The target is a Staphylococcus HTH luxR-type domain-containing protein.

Target sequence: MTDDNVNDHIIKNHIEMIVDRLATDKEFYIFDSLIQGLSYQDISSALDCSEQSVILWYETILDKIVGVIK

Starting antibody Fv, each chain numbered sequentially: VH: EVQLVESGPGLVQPSQSLSITCTVSGFPLADYFIHWVRQSPGKGLEWLGVIRDERSRAYNAAFISRLSITKDNSKSQVFFKMNSLQPNDTAVYYCDRLSIRIMAFDYWGQGTLVTVSA VL: DVLMTQSPLSLPVSLGDQASISCRSSQTLLDVDGENRLEWYLQKPGQSPKLLIYKASNRAYGVPDRFSGSGSGTDFTLKISRVEAEDLGVYYCFQRAELPPTFGGGTKLEIK

Here is the predicted structure of the unmutated complex.
């Protein structure tokens, strides 16, 4: 791994640790599913909710992450 | 048939560690989040933590310094370990399955009583 | 942590009575979807808790319609229209809107 790739892995691992500590189960499921490349439609079908709901929940976990970093 | 069964030591001496195994059947462990909850006369029902996948865990801050949750999907087992037990840790310990569709505990284990001698 | 306060602590009833159990949270349980993240569980004598209600008012699979949940924000109610012997036990409210999720102290439904 190059030095740039190591820095990227460290940043990703830090974000994952923040999510694990702060996320509710629904927030974690949505965040993790999007990271794995699932579509909003796939996620909304699994959760039995709207795609807009998925977007709102994703923004919620992003706000939590930003709050910890700042 | 969905089932969760806790297996623990029964009696633990003060300051020792507690290990409980939750064995699940009727569903693939890899697809579900497993929570731990205990019930004691002094504190009632308390949420302890969750394991979501092999790398993702969240713990109640009150227990985070002494609690570790791991799992083995191939064995359908979740492992609960808590260090430094004291008499007020005497409780029935449960493992619970989270249903993603409803985001609620749709199945509970029968619970295992752990007594910490005074 | 979100404090969950139930009342009454004990609710003596006669079979066939209506029963009403209150749960109050120290902060709102509305999530970003406008759904209340409040659940009700029943623990019958000698058993583990079982899910009755999720999202404040949705009955779980197999739960009789004599159970109904209502309320929003911080004040929630579980009603049982005609109490049967199988309904006796301790009822717990539970929030999962914030970490750590927390339980109420319980309400024991018992025969007069």

All structures and binding effects described here are computed, and none has been measured.

The first mutant is heavy R57K, in CDR-H2, where the arginine only grazes target Asp20. Predicted affinity decreases sharply. The model cannot place the mutant reliably, and so marginal a contact does not explain the loss.

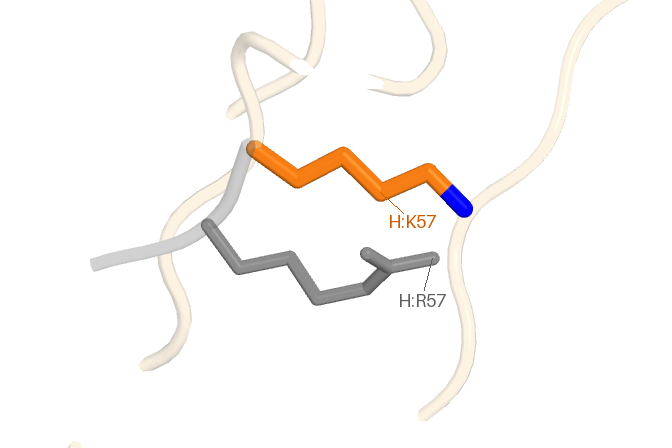
Heavy R57K, with no target residue near enough to draw; close-ups show the old side chain in gray, the new in orange and target residues in blue. Throughout, dashed lines are the polar contacts of just the one model drawn; only those that persist from model to model count as bonds in the text.

Light D33A removes a CDR-L1 carboxylate that forms a salt bridge with target Lys26, hydrogen-bonds to Ser53 and Trp57, and rests against Trp57. The predicted effect is strongly negative. No dependable pose emerges, suggesting that this parent relies on those polar contacts.

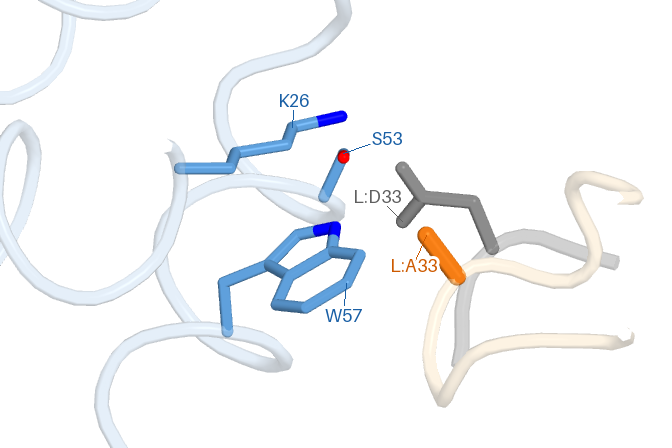
Light D33A overlaid on the parent's pose, beside target Lys26, Ser53 and Trp57.

In CDR-L3, light R96K replaces an arginine that pairs with target Asp25. The mutant ranks far worse. Its placement is uncertain, but lysine keeps the charge, so arginine's reach or its flat guanidinium group may matter.

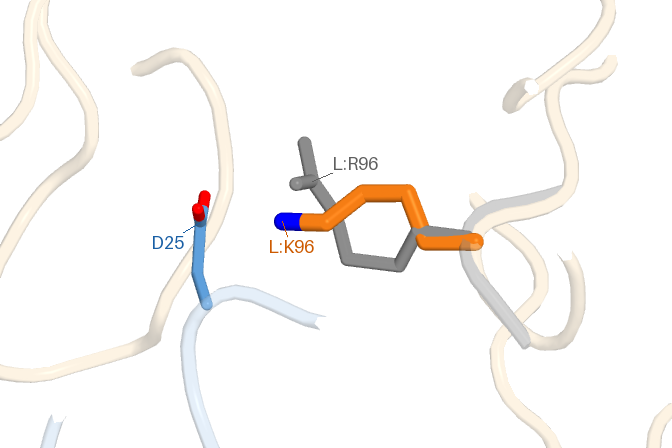
Light R96K overlaid on the parent's pose, beside target Asp25.

Heavy R52K alters a CDR-H2 arginine that forms a salt bridge with target Asp25, hydrogen-bonds to the Ala23 backbone and lies against Phe28. The swap is predicted to weaken binding greatly. The pose is again unreliable; lysine's single amine probably cannot serve all these partners at once.

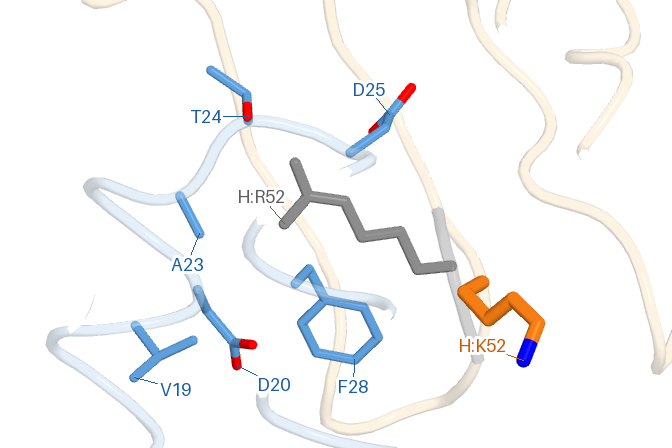
Heavy R52K overlaid on the parent's pose, near target Ala23, Asp25 and Phe28.

Light R37H changes a CDR-L1 arginine whose positive charge sits close to that of target Lys26. Predicted affinity increases, and this mutant becomes the parent. His37 only brushes target Lys26 and Trp57, so the gain likely comes from a mostly neutral side chain relieving repulsion.

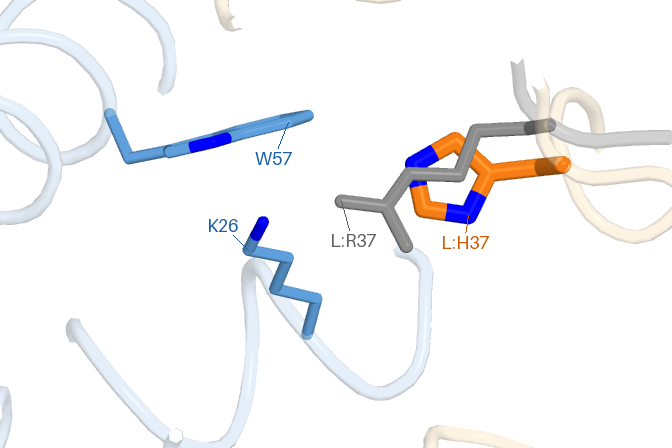
Light R37H with target Lys26 and Trp57.

Heavy R101L, in CDR-H3, replaces an arginine lying against target Asp48. By the model, the mutant is much less likely to bind. Leucine skims target Ala46, Leu47 and Asp48, while heavy Phe33 loses target Tyr29 and light Asp33 loses its hydrogen bond to target Ser53. A hydrophobic side chain may be ill suited to this acidic loop.

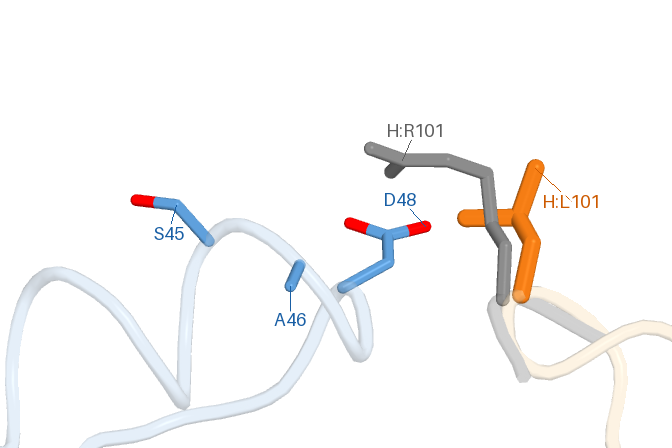
Heavy R101L with target Ser45, Ala46 and Asp48.

Next door, heavy I100T swaps out an isoleucine that packs against target Tyr29. The mutant ranks far worse. Threonine still touches the ring, but being smaller and more polar, it probably makes a poorer hydrophobic partner.

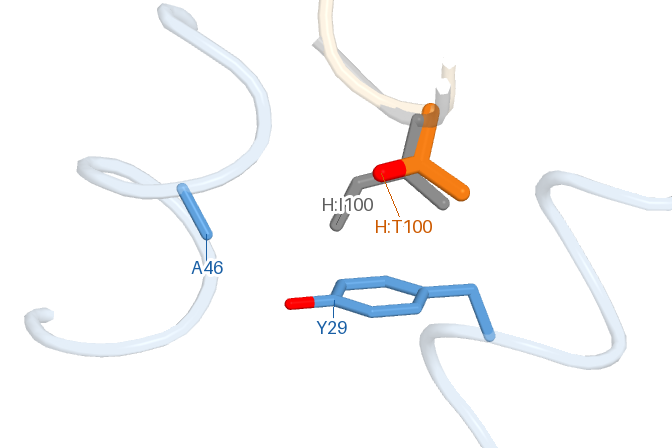
Heavy I100T with target Tyr29 and Ala46.

Heavy D53S removes a CDR-H2 negative charge that sits near target Asp32. This is predicted to strengthen binding, and the swap joins light R37H in the parent. Serine makes no lasting target contact, though heavy Arg52 now also packs against target Asp25. Relief of repulsion is again the likely reason.

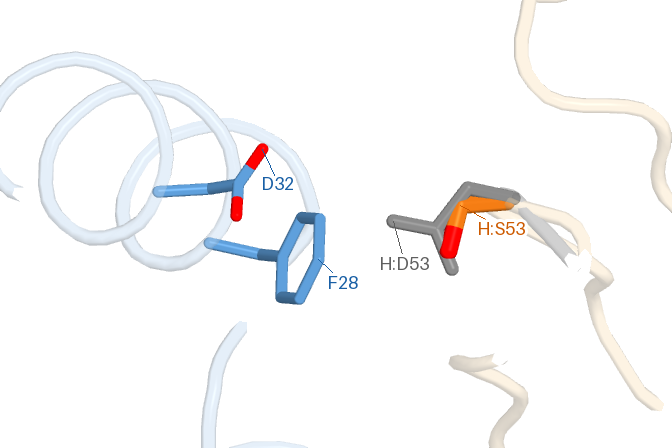
Heavy D53S with target Phe28 and Asp32.

In CDR-H1, heavy F33H changes a ring that contacts target Asp25, Phe28 and Tyr29. The predicted effect is negative. Histidine keeps only Phe28, and heavy Arg52 loses both its packing and its salt bridge with target Asp25. The larger, nonpolar ring appears to cover this patch better and may help position the arginine.

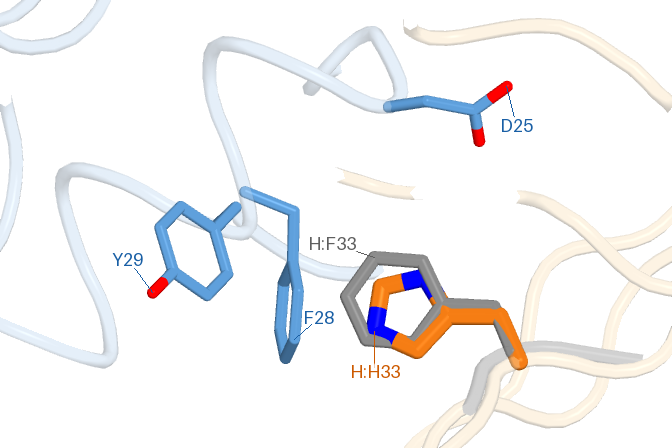
Heavy F33H with target Asp25, Phe28 and Tyr29.

Heavy R52F puts an aromatic ring in place of the arginine that engages target Asp25, Phe28 and the Ala23 backbone. Predicted affinity decreases steeply. Phenylalanine packs against Asp25 and Phe28 but forms neither the salt bridge nor the hydrogen bond, and heavy Ile100 loses contact with target Leu47. Taken with the lysine mutant, this suggests a need for both arginine's charge and its shape.

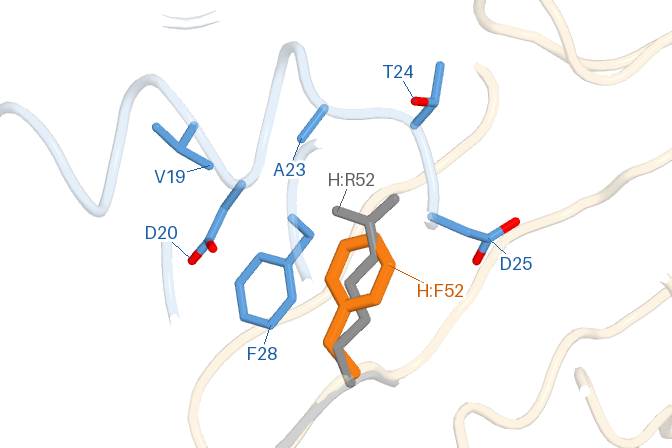
Heavy R52F with target Ala23, Asp25 and Phe28.

Light D33A returns, now in the parent carrying light His37 and heavy Ser53. The aspartate still pairs with target Lys26, and both hydrogen-bonds to and packs against target Ser53 and Trp57. The mutant ranks better and becomes the parent. Alanine keeps the packing without the polar bonds, while heavy Ile100 loses target Leu47. The reversal implicates the intervening swaps: perhaps the aspartate was needed to offset light Arg37 and is otherwise costly to bury, but no mutant separates the two swaps' roles.

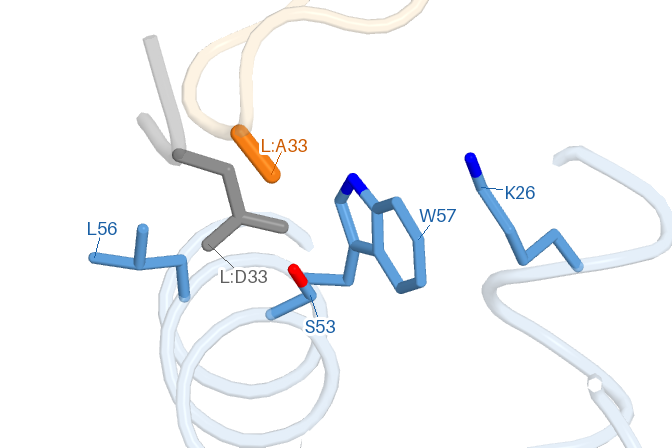
Light D33A with target Lys26, Ser53, Leu56 and Trp57.

Light A33N puts an amide where the alanine nestles against target Ser53 and Trp57. The swap is predicted to weaken binding. Asparagine retains that packing, reaches target Leu56 and hydrogen-bonds to the target Ser53 backbone, and light Leu99 gains contact with target Ala23. These additions do not explain the decline, though they may fail to repay the cost of burying a polar group.

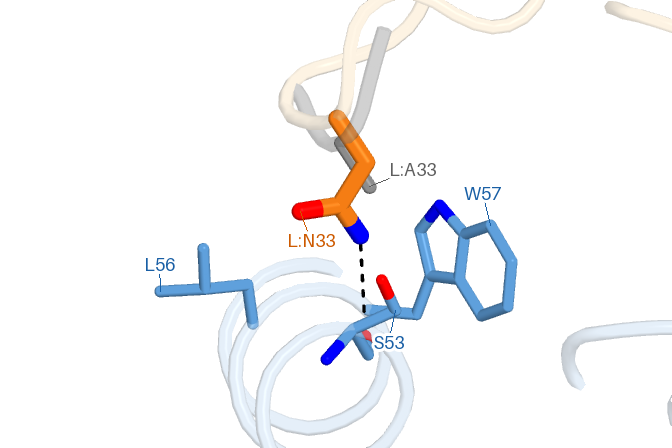
Light A33N with target Ser53, Leu56 and Trp57.

Heavy S56N enlarges a CDR-H2 serine that hydrogen-bonds to target Asp20 and touches Phe28. The mutant is less likely to bind, by the model. Asparagine makes the same contacts, so they offer no explanation.

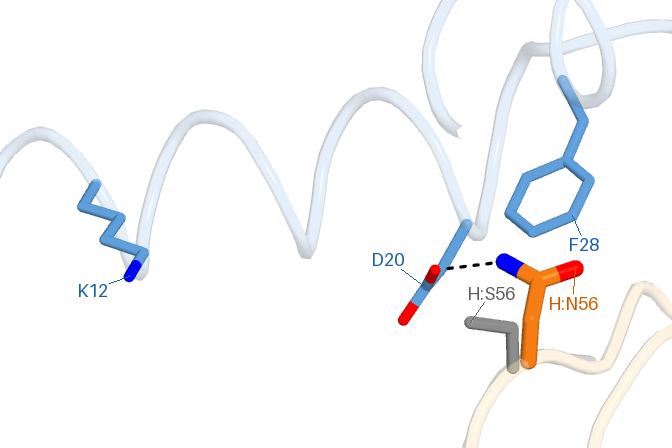
Heavy S56N with target Lys12, Asp20 and Phe28.

Heavy L98Y replaces a CDR-H3 leucine that rests on target Asp25. Predicted affinity is essentially unchanged, and the parent stays. Tyrosine also rests on Asp25. Heavy Ile100 and Met103 gain target Leu47, and Met103 gains target Trp57 while leaving Asp25. The salt bridges from light Glu35 to target Lys26 and from light Arg96 to target Asp25 disappear, so the gains and losses may cancel.

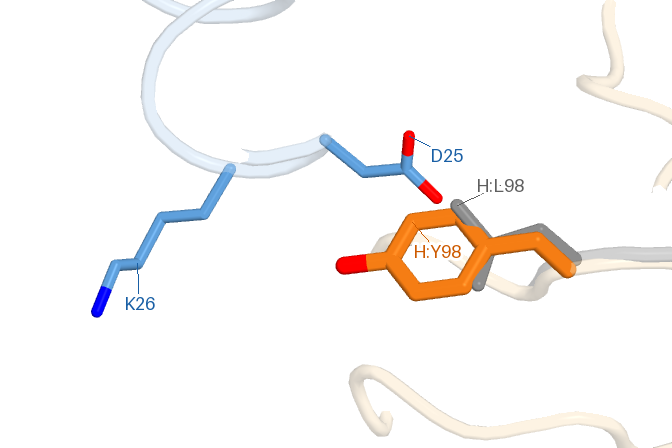
Heavy L98Y with target Asp25 and Lys26.

Light R96L removes the charge from the CDR-L3 position paired with target Asp25. The predicted effect is negative. Leucine makes only glancing contact with target Thr24 and Asp25. The missing salt bridge plausibly contributes, although the tyrosine mutant absorbed that loss, and the lysine mutant suggests that charge alone is insufficient.

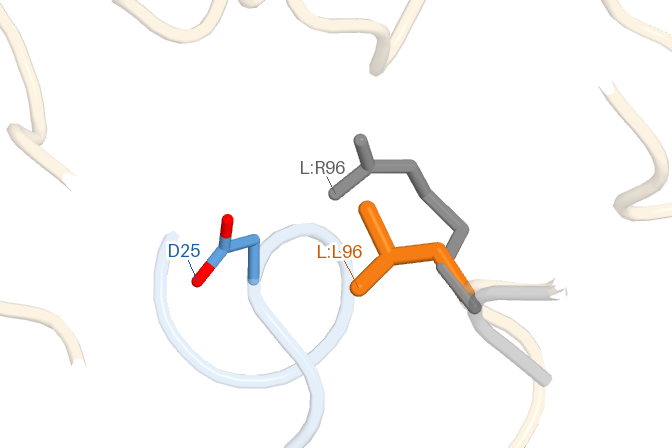
Light R96L with target Asp25.

Heavy R101Q substitutes a neutral amide for the arginine, which in this parent forms a salt bridge with target Asp48. The mutant ranks about level with the parent and is not kept. Glutamine just skirts target Ala46, Leu47 and Asp48, so the bridge seems dispensable. Polarity may explain why it fares better than leucine, though the two were tried in different parents.

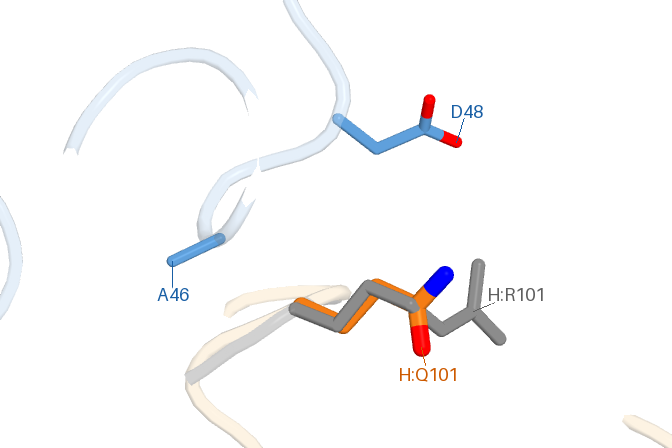
Heavy R101Q with target Ala46 and Asp48.

The best design carries light R37H, heavy D53S and light D33A. It ranks far better than the start, and its interface is modelled with confidence.

Final sequence: VH: EVQLVESGPGLVQPSQSLSITCTVSGFPLADYFIHWVRQSPGKGLEWLGVIRSERSRAYNAAFISRLSITKDNSKSQVFFKMNSLQPNDTAVYYCDRLSIRIMAFDYWGQGTLVTVSA VL: DVLMTQSPLSLPVSLGDQASISCRSSQTLLDVAGENHLEWYLQKPGQSPKLLIYKASNRAYGVPDRFSGSGSGTDFTLKISRVEAEDLGVYYCFQRAELPPTFGGGTKLEIK

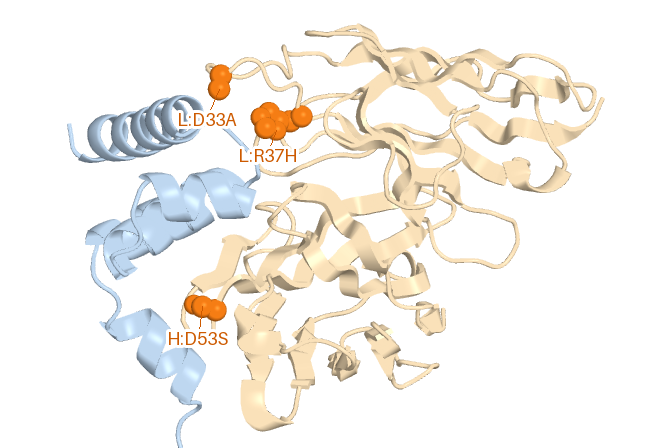
The final complex, with the target in pale blue, the binder in pale orange and side chains that differ from the start as orange spheres.

The predictions favor a binder that surrounds target Asp25, with arginines at heavy 52 and light 96 and a hydrogen bond from heavy His35. Beside it, target Phe28 and Tyr29 favor the nonpolar bulk of heavy Phe33 and Ile100, and serine is preferred to asparagine at heavy 56, facing target Asp20. Target Lys26 is met by acidic light Asp31 and Glu35 and a hydrogen bond from light His37. With light His37 and heavy Ser53 in place, a small alanine at light 33 suits target Ser53 and Trp57. Heavy 101 appears to need a polar side chain, though not necessarily a charge.

The predictions disfavor like charges near target Lys26 and Asp32, lysine as a stand-in for arginine at heavy 52, heavy 57 or light 96, and smaller, more polar residues against the target's aromatic patch. Extra contacts do not guarantee higher predicted affinity, and a swap's effect can reverse once other positions change.